Interviewer: How does an antibody grip a helical surface where charged side chains sit among small and greasy ones? Our target is an HMA domain-containing protein from a Euryarchaeota archaeon, and the binder is an antibody Fv, numbered sequentially along each chain.

Target: MTTEHVLEVVGMTCGGCSARLQRVFMEKSGIISAEVDHEHGRAIIHADDSVTAHDIMEIVQSTGFDVK

Starting design: VH: EVQLQQSGAELVKPGASVKLSCTASGFTFTSGSMHWVKQRPEQGLEWIGRINPDDSFTRYDPKFQGKATITADTSSNSAYLQVSSLTSEDTAVYYCARDDEELYVMAYWGQGTSVTVSS VL: DIQMTQTTSSLSASLGDRVTISCRASQDIDDDLNWYQQKPDGTVKLLIYYASNLQSGVPSRFSGSGSGTDYSLTISNLEQEDVATYFCQQEDNGIVTFGGGTKLEIK

A model of the two together, with the target as the first chain:
């Protein structure tokens, strides 16, 4: 069973930022896909139900970006 | 300074398995993923997969699923690649590479390990 | 599944030349494009990350450019030590793909 998480991410200014955040997500167990849009400050994460919204937020914050 | 030291060359018979090692130093081993890359003679680079040493989570290129197994040992700061059911197609140089922990790109590479599969 | 194409497999140039190596992706990869150098002895090094950023310790005569599906590595003022094979690389949802490589020789 999978869950979609939609986040507003602050601090992404370029395509390289989007790529880096996607790579960070894709290294974590339970993350199925990550779509990151730096132009709109949005990330759409599909993950196993065992991955909580708090886990997702911590991943984003670990990269130096913030979640609104 | 980040350094990756790979195990020595292997000469192995078809049908056997081989296990290659890559020992990392100069960084916190669990803070970045380790990758394995294959290069057949006179061919390009093929990504095999990676492991996140923090939780041992692995991801493989579909072409290597079931053929390659990547593991890590945090007590020895080492990653391993096991290649099973060896054929002549497995004759290659195998590289380990490590992500830069801030950029998440393969910034550090080992020297490569030559594997020759010969009858 | 994203394919990375380096249509030029081999390139010959003279010392001091300006050389451009091309890489094309089968779809927009949004600057998620890195360049690697493999010396004849097998040593591999990262040159450019995220399309245009120069890796620490890499000479400034190397530069990356492009966007969308089309990317280039440029070497200005070619030196003997630049004899190598150059690979582009991208990652999409955790799967890494390399281009086929472009071998550069000095004539």
């Amino acid at each position: 069973m999978t869950t979609e998480h939609v986040l507003e991410v602050v601090g992404m200014t370029c395509g390289g930022c989007s790529a880096r955040l996607q790579r960070v997500f894709m290294e974590k167990s339970g993350i199925i896909s990550a779509e990151v849009d730096h132009e709109h400050g949005r990330a759409i994460i599909h993950a196993d139900d065992s991955v909580t919204a708090h886990d997702i937020m911590e991943i984003v914050q670990s990269t130096g970006f913030d979640v609104k | 300074e980040v350094q990756l030291q790979q195990s020595g060359a292997e000469l192995v018979k078809p049908g056997a398995s081989v296990k290659l090692s890559c020992t990392a130093s100069g960084f916190t081993f669990t803070s970045g993923s380790m990758h394995w890359v294959k290069q057949r003679p006179e061919q390009g680079l093929e990504w095999i997969g990676r492991i996140n040493p923090d939780d041992s989570f692995t991801r493989y290129d579909p072409k290597f699923q079931g053929k390659a197994t990547i593991t890590a040992d945090t007590s020895s700061n080492s990653a391993y690649l096991q290649v099973s059911s060896l054929t002549s197609e497995d004759t290659a140089v195998y590289y380990c590479a490590r992500d830069d922990e801030e950029l998440y790109v393969m910034a550090y590479w080992g020297q490569g390990t030559s594997v020759t599969v010969s009858s | 599944d994203i394919q990375m194409t380096q249509t030029t497999s081999s390139l010959s140039a003279s010392l001091g030349d300006r050389v451009t190596i091309s890489c094309r992706a089968s779809q927009d990869i949004d600057d998620d494009l890195n360049w690697y150098q493999q010396k004849p002895d097998g040593t591999v090094k990262l040159l450019i990350y995220y399309a245009s950023n120069l890796q620490s310790g890499v000479p400034s005569r190397f530069s990356g450019s492009g966007s969308g599906t089309d990317y280039s590595l440029t070497i200005s003022n070619l030196e003997q030590e630049d004899v190598a094979t150059y690979f582009c690389q991208q990652e999409d949802n955790g799967i890494v793909t390399f281009g086929g490589g472009t071998k550069l020789e000095i004539k």

Designer: It has to make up for the water it strips from polar groups while fitting the contours between them. Every structure and outcome here is a computed prediction, and none comes from an assay. Each trial is compared with the baseline, the best design so far.

Interviewer: The first trial puts serine in place of VH Asp54, in CDR-H2, which has no steady target contact. What happens?

Designer: Predicted binding is essentially unchanged. Serine makes no steady contact either, so the charge here probably matters little, although VL Asp31 now rests against target Gly15.

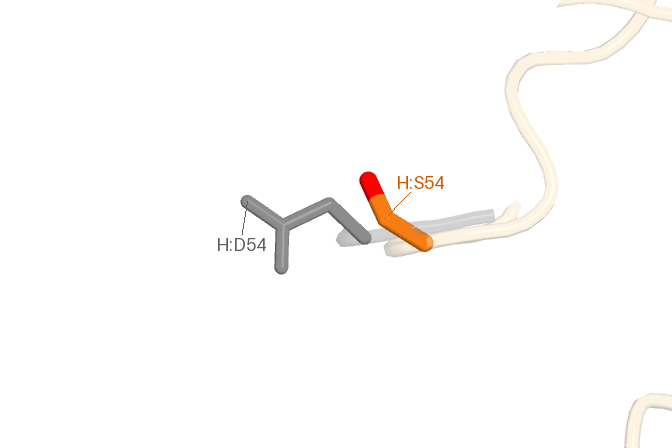
Serine in place of VH Asp54, with the old side chain gray and the new one orange; target residues, blue in the close-ups, are too distant to appear here. These views use one predicted model apiece and draw its polar contacts as dashes; a bond that most other predictions lack is treated as absent in the text.

Interviewer: Next come tryptophan in place of VH Phe57, which lies against target Glu27, Lys28 and Ser29, and aspartate in place of VL Gly94, which grazes target Met26 from CDR-L3.

Designer: The pair is predicted to bind far worse, and no reliable complex emerges. Both edits add bulk, so crowding is plausible, but this trial cannot separate them.

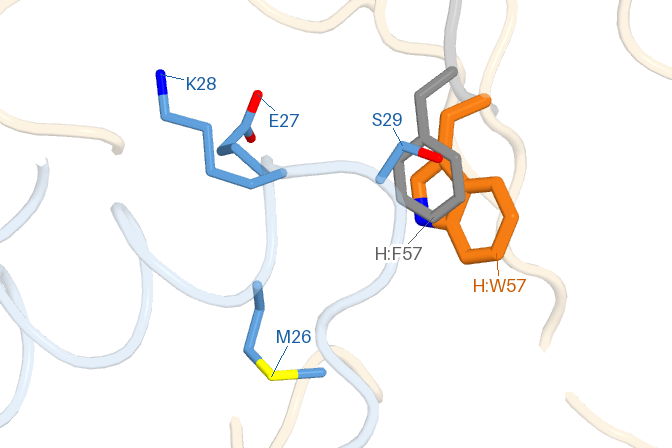
Tryptophan in place of VH Phe57, beside target Met26, Glu27, Lys28 and Ser29.

Interviewer: What about tyrosine in place of VH Leu103, a CDR-H3 residue just brushing target Arg20?

Designer: It performs about the same in silico. The ring only skims Arg20 and Arg23, suggesting a peripheral position. VL Tyr50 gains packing and a hydrogen bond with target Arg23, without evident benefit.

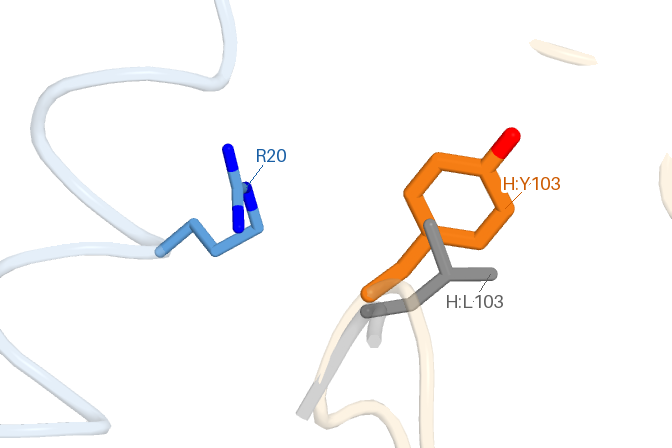
Tyrosine in place of VH Leu103, near target Arg20.

Interviewer: Take phenylalanine in place of VH Arg50, which rests on target Glu27, with arginine in place of VL Tyr50, which covers target Gly16, Ala19 and Arg20 from CDR-L2.

Designer: That is predicted to diminish binding. Both new residues keep those contacts. Target Arg23 gains a salt bridge to VH Asp99 but loses one to VL Asp32, and VH Tyr104 leaves target Glu27. Removing a positive charge near a glutamate and adding one near arginines could each be unfavorable.

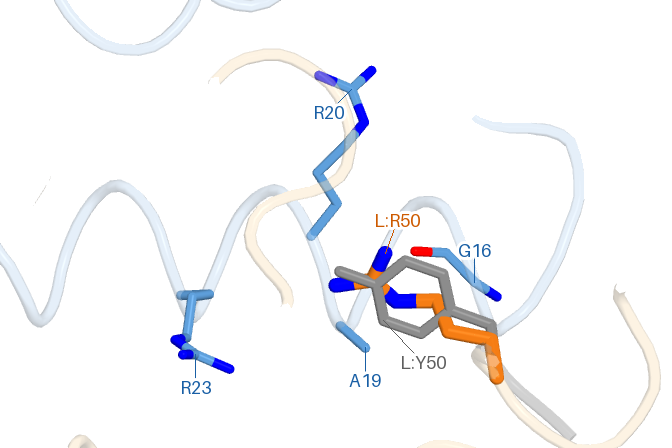
Arginine in place of VL Tyr50, with target Gly16, Ala19, Arg20 and Arg23.

Interviewer: In CDR-H3, we have asparagine in place of VH Asp99, whose negative charge sits near target Glu27, and threonine in place of VH Tyr104. That tyrosine contacts target Arg20, Arg23, Val24 and Glu27, and its backbone hydrogen-bonds to Arg23.

Designer: Together they leave predicted binding about level. Asparagine replaces the repulsion with a hydrogen bond to Glu27, while threonine keeps only the packing and backbone bond with Arg23. A gain may offset a loss, or neither may matter much.

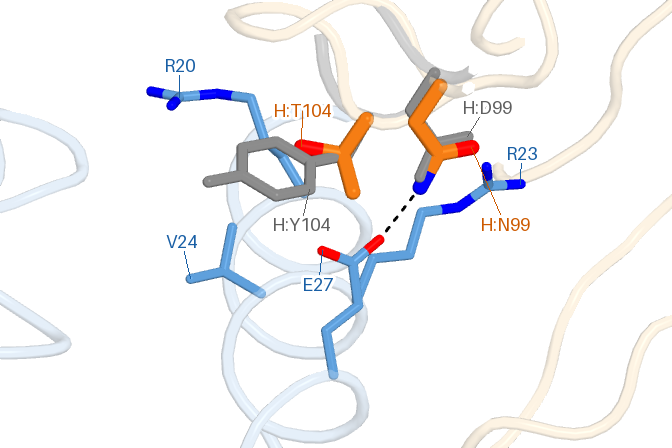
Threonine in place of VH Tyr104 and asparagine in place of VH Asp99, with target Arg20, Arg23, Val24 and Glu27.

Interviewer: And histidine in place of VL Asp30, which lightly touches target Gly15, Ser18 and His38 from CDR-L1?

Designer: The prediction hardly moves. Histidine grazes only Gly15, and VL Tyr50 again picks up target Arg23. Such glancing contacts probably contribute little.

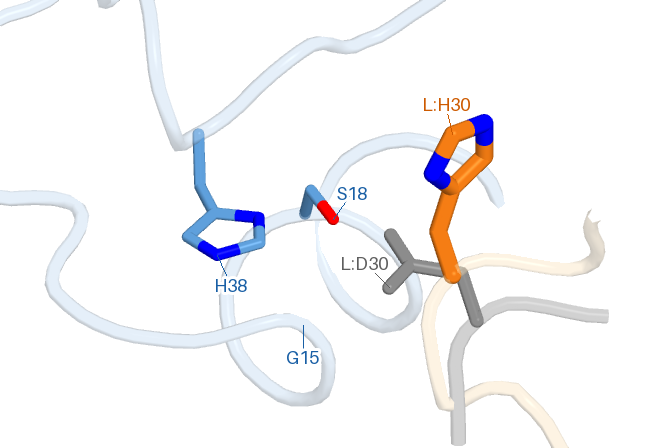
Histidine in place of VL Asp30, near target Gly15, Ser18 and His38.

Interviewer: Suppose we put glutamine in place of that same VL Asp30, and tyrosine in place of VH Phe57, the ring over target residues 27 to 29.

Designer: It is predicted to bind about as well as the baseline. Tyrosine keeps Lys28 and Ser29 but loses Glu27, and glutamine adds faint contacts with target Val36 and Asp37. Both positions seem to tolerate modest changes.

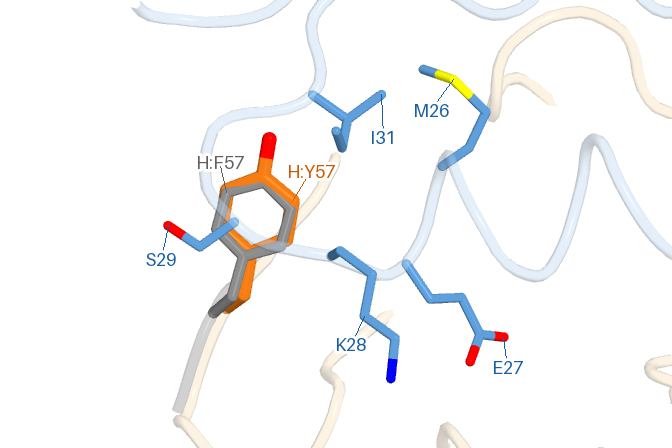
Tyrosine in place of VH Phe57, with target Met26 through Ser29 and Ile31.

Interviewer: VL Glu91, in CDR-L3, lies against target Arg23 and forms a salt bridge with it. How does tryptophan in place of Glu91 fare?

Designer: It underperforms in silico, with no dependable binding geometry. An indole can stack on arginine, but here it probably fits poorly or cannot make up for the lost charge pairing.

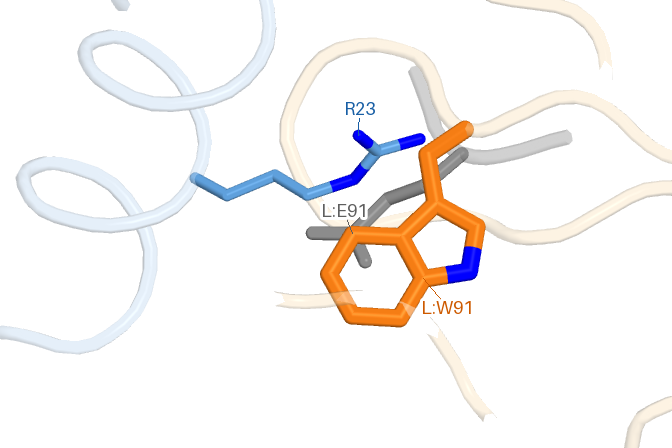
Tryptophan in place of VL Glu91, beside target Arg23.

Interviewer: Now phenylalanine in place of VL Tyr50, over target Gly16, Ala19 and Arg20, plus valine in place of VL Gly94, at the edge of target Met26.

Designer: These are predicted to diminish binding sharply, leaving the complex too uncertain to read contacts from. The lost hydroxyl could matter, but this is also the second large drop involving Gly94, which makes that position suspect.

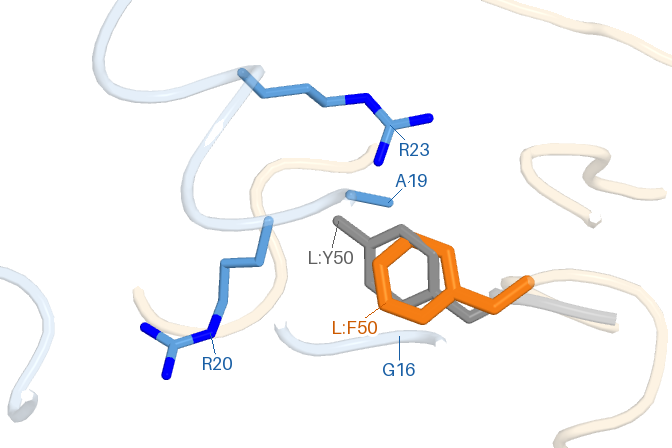
Phenylalanine in place of VL Tyr50, with target Gly16, Ala19, Arg20 and Arg23.

Interviewer: Consider arginine in place of VH Ser33, which hydrogen-bonds to target Glu27, and tyrosine in place of VL Asn93. The asparagine lies against target Met26 and Ser33, bonds to the backbone of target Ala34, and uses its own backbone to bond to target Gln22.

Designer: The combination underperforms badly in silico and yields no trustworthy placement. Either larger side chain might overfill its space, and I cannot say which is responsible.

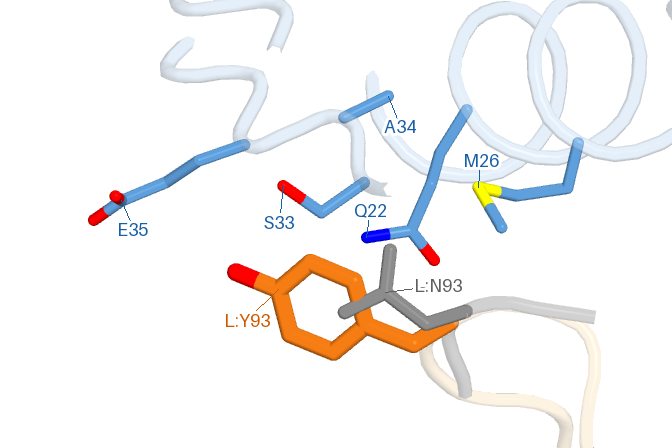
Tyrosine in place of VL Asn93, with target Gln22, Met26, Ser33, Ala34 and Glu35.

Interviewer: What of isoleucine in place of VH Leu103, which skims target Arg20, together with valine in place of VH Tyr104, which spans target Arg20, Arg23, Val24 and Glu27?

Designer: This pair outperforms the baseline in silico, and both edits carry forward. Isoleucine still skims Arg20. Valine keeps packing on both arginines and the backbone bond to Arg23, but gives up Val24 and Glu27. The contacts don't explain the gain. Two beta-branched residues might steady the loop, though neither is tested alone.

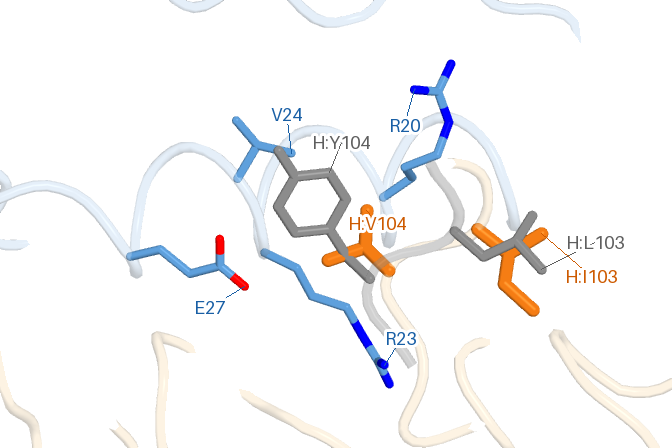
Valine in place of VH Tyr104 and isoleucine in place of VH Leu103, with target Arg20, Arg23, Val24 and Glu27.

Interviewer: On that baseline, what does threonine in place of VL Tyr50 do to the contact with target Gly16, Ala19 and Arg20?

Designer: The design is predicted to bind worse. Threonine only grazes Gly16 and Arg23. The backbone of VH Ile103 gains a bond to target Arg23, but VL Glu91 loses its salt bridge there. A broad ring probably suits the flat patch that glycine and alanine leave on the helix.

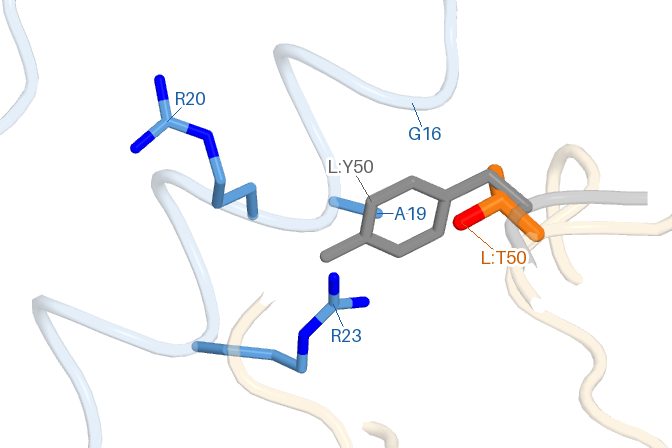
Threonine in place of VL Tyr50, with target Gly16, Ala19, Arg20 and Arg23.

Interviewer: And methionine in place of VL Gly94, with its slight touch on target Met26?

Designer: Alone, it is predicted to bind far worse, with no credible complex. All three Gly94 replacements now coincide with large drops, so this edit strengthens the suspicion about the earlier pairs. The loop may need glycine's backbone freedom, or there may be no room for a side chain.

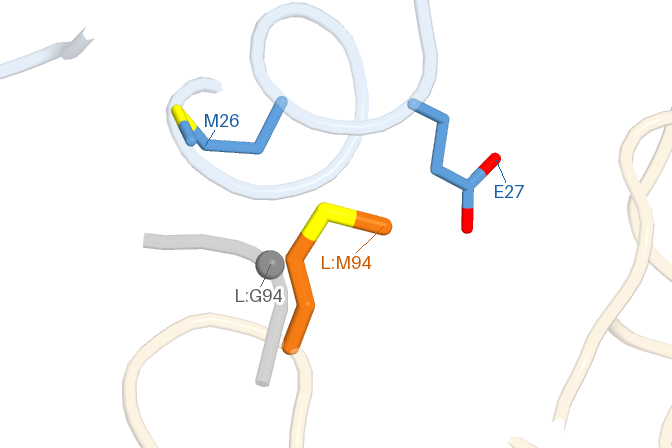
Methionine in place of VL Gly94, near target Met26 and Glu27.

Interviewer: Next is leucine in place of VL Asn93, which in this baseline contacts target Gln22, Ser33 and the Ala34 backbone.

Designer: In silico it is roughly a tie. Leucine keeps Gln22 and Ser33, loses the Ala34 hydrogen bond and gains packing on target Met26. Hydrophobic contact may compensate for the missing bond.

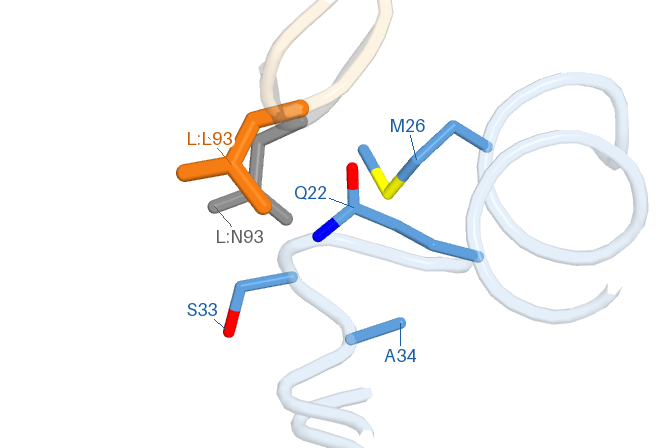
Leucine in place of VL Asn93, with target Gln22, Met26, Ser33 and Ala34.

Interviewer: VL Asp32 rests on target Ala19 and forms a salt bridge with target Arg23. What follows from glycine in place of Asp32?

Designer: Predicted binding holds about steady. Glycine merely brushes Ala19. VH Arg50 gains a salt bridge to target Glu27 while pressing against the like-charged Arg23, and VH Asn52 and Val104 each lose a hydrogen bond. The Asp32 bridge seems dispensable, perhaps because VL Glu91 still pairs with Arg23.

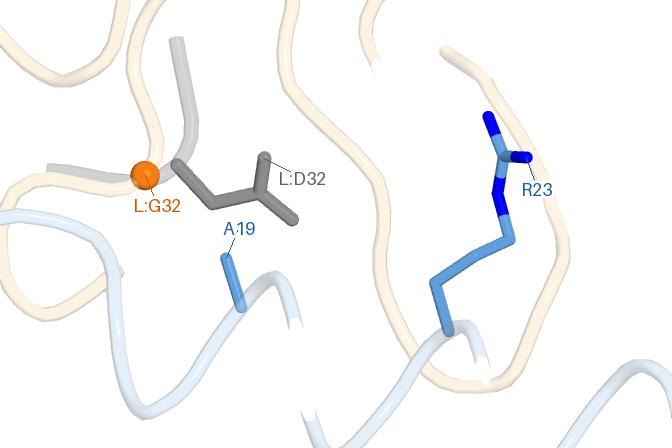
Glycine in place of VL Asp32, with target Ala19 and Arg23.

Interviewer: How about glutamine in place of VL Asn93, at its contacts with target Gln22, Ser33 and Ala34?

Designer: That is predicted to boost binding, and it joins the baseline. The contacts are the same, so they offer no direct explanation. The longer side chain may bring the amide to the Ala34 backbone with less strain, a bond that leucine cannot make.

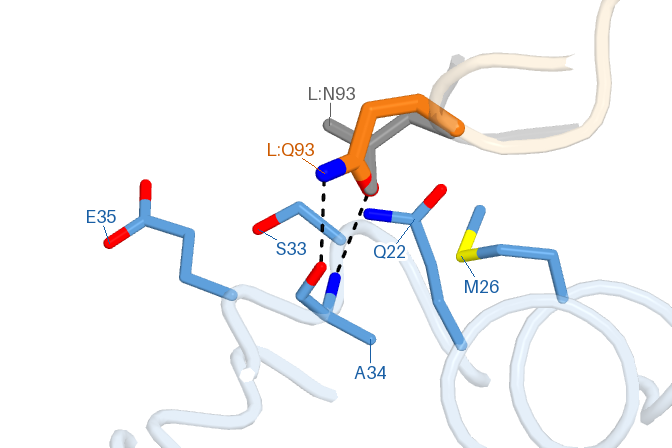
Glutamine in place of VL Asn93, with target Gln22, Met26 and Ser33 through Glu35.

Interviewer: In CDR-H1, we put leucine in place of VH Ser33, the hydrogen-bond partner of target Glu27.

Designer: There is no clear difference in predicted binding. Leucine packs against Glu27 instead, so the serine's bond appears replaceable.

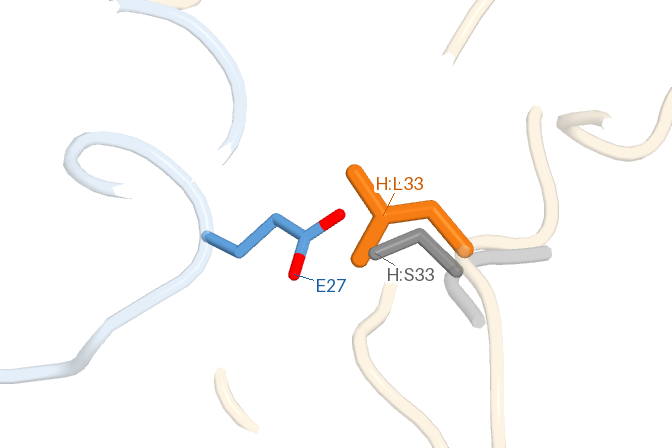
Leucine in place of VH Ser33, beside target Glu27.

Interviewer: And arginine in place of neighboring VH Gly32, which has no steady target contact?

Designer: This design is predicted to bind better and becomes the baseline. Arginine reaches target Glu27 and forms a salt bridge, while VH Ser33 loses its bond to that residue. A charged partner probably suits the carboxylate better than a hydroxyl does.

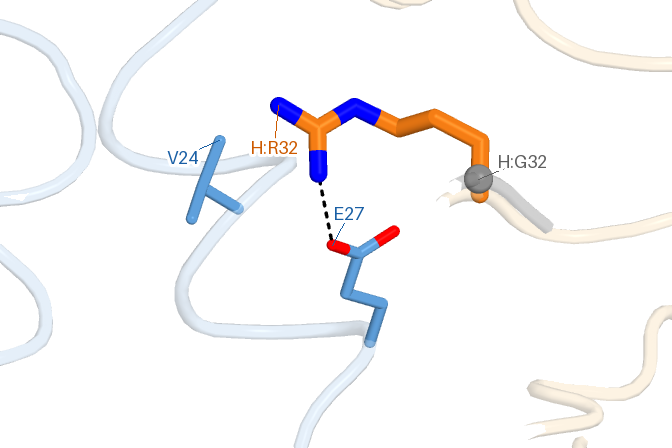
Arginine in place of VH Gly32, with target Val24 and Glu27.

Interviewer: Which design comes out best overall?

Designer: The one carrying VH Arg32, Ile103 and Val104 with VL Gln93. It is predicted to bind far better than the start, with a confidently modelled interface.

Final design: VH: EVQLQQSGAELVKPGASVKLSCTASGFTFTSRSMHWVKQRPEQGLEWIGRINPDDSFTRYDPKFQGKATITADTSSNSAYLQVSSLTSEDTAVYYCARDDEEIVVMAYWGQGTSVTVSS VL: DIQMTQTTSSLSASLGDRVTISCRASQDIDDDLNWYQQKPDGTVKLLIYYASNLQSGVPSRFSGSGSGTDYSLTISNLEQEDVATYFCQQEDQGIVTFGGGTKLEIK

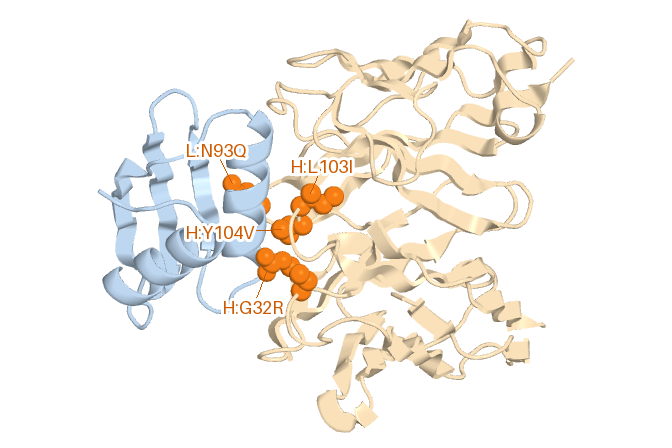
The whole final complex, with the target pale blue, the binder pale orange and side chains that differ from the start as orange spheres.

Interviewer: So what does this target want from a binder?

Designer: The predictions favor opposite charges for two residues on its helix: an arginine at VH 32 for target Glu27, and a glutamate at VL 91 for target Arg23. They favor tyrosine at VL 50 over the target's Gly16 and Ala19 patch, glutamine at VL 93 reaching the target's Ala34 backbone, and isoleucine with valine at VH 103 and 104 beside target Arg20 and Arg23.

In the final model, VH Phe57 covers target residues 27 to 29, while VH Asn52, Asp55 and Arg59 bond to nearby target backbone, though those bonds are not tested individually. VH 33 and 54 and VL 30 and 32 tolerate some change. The predictions argue against shrinking VL Tyr50, replacing VL Glu91 with a bulky ring and, most strongly, adding a side chain at VL Gly94.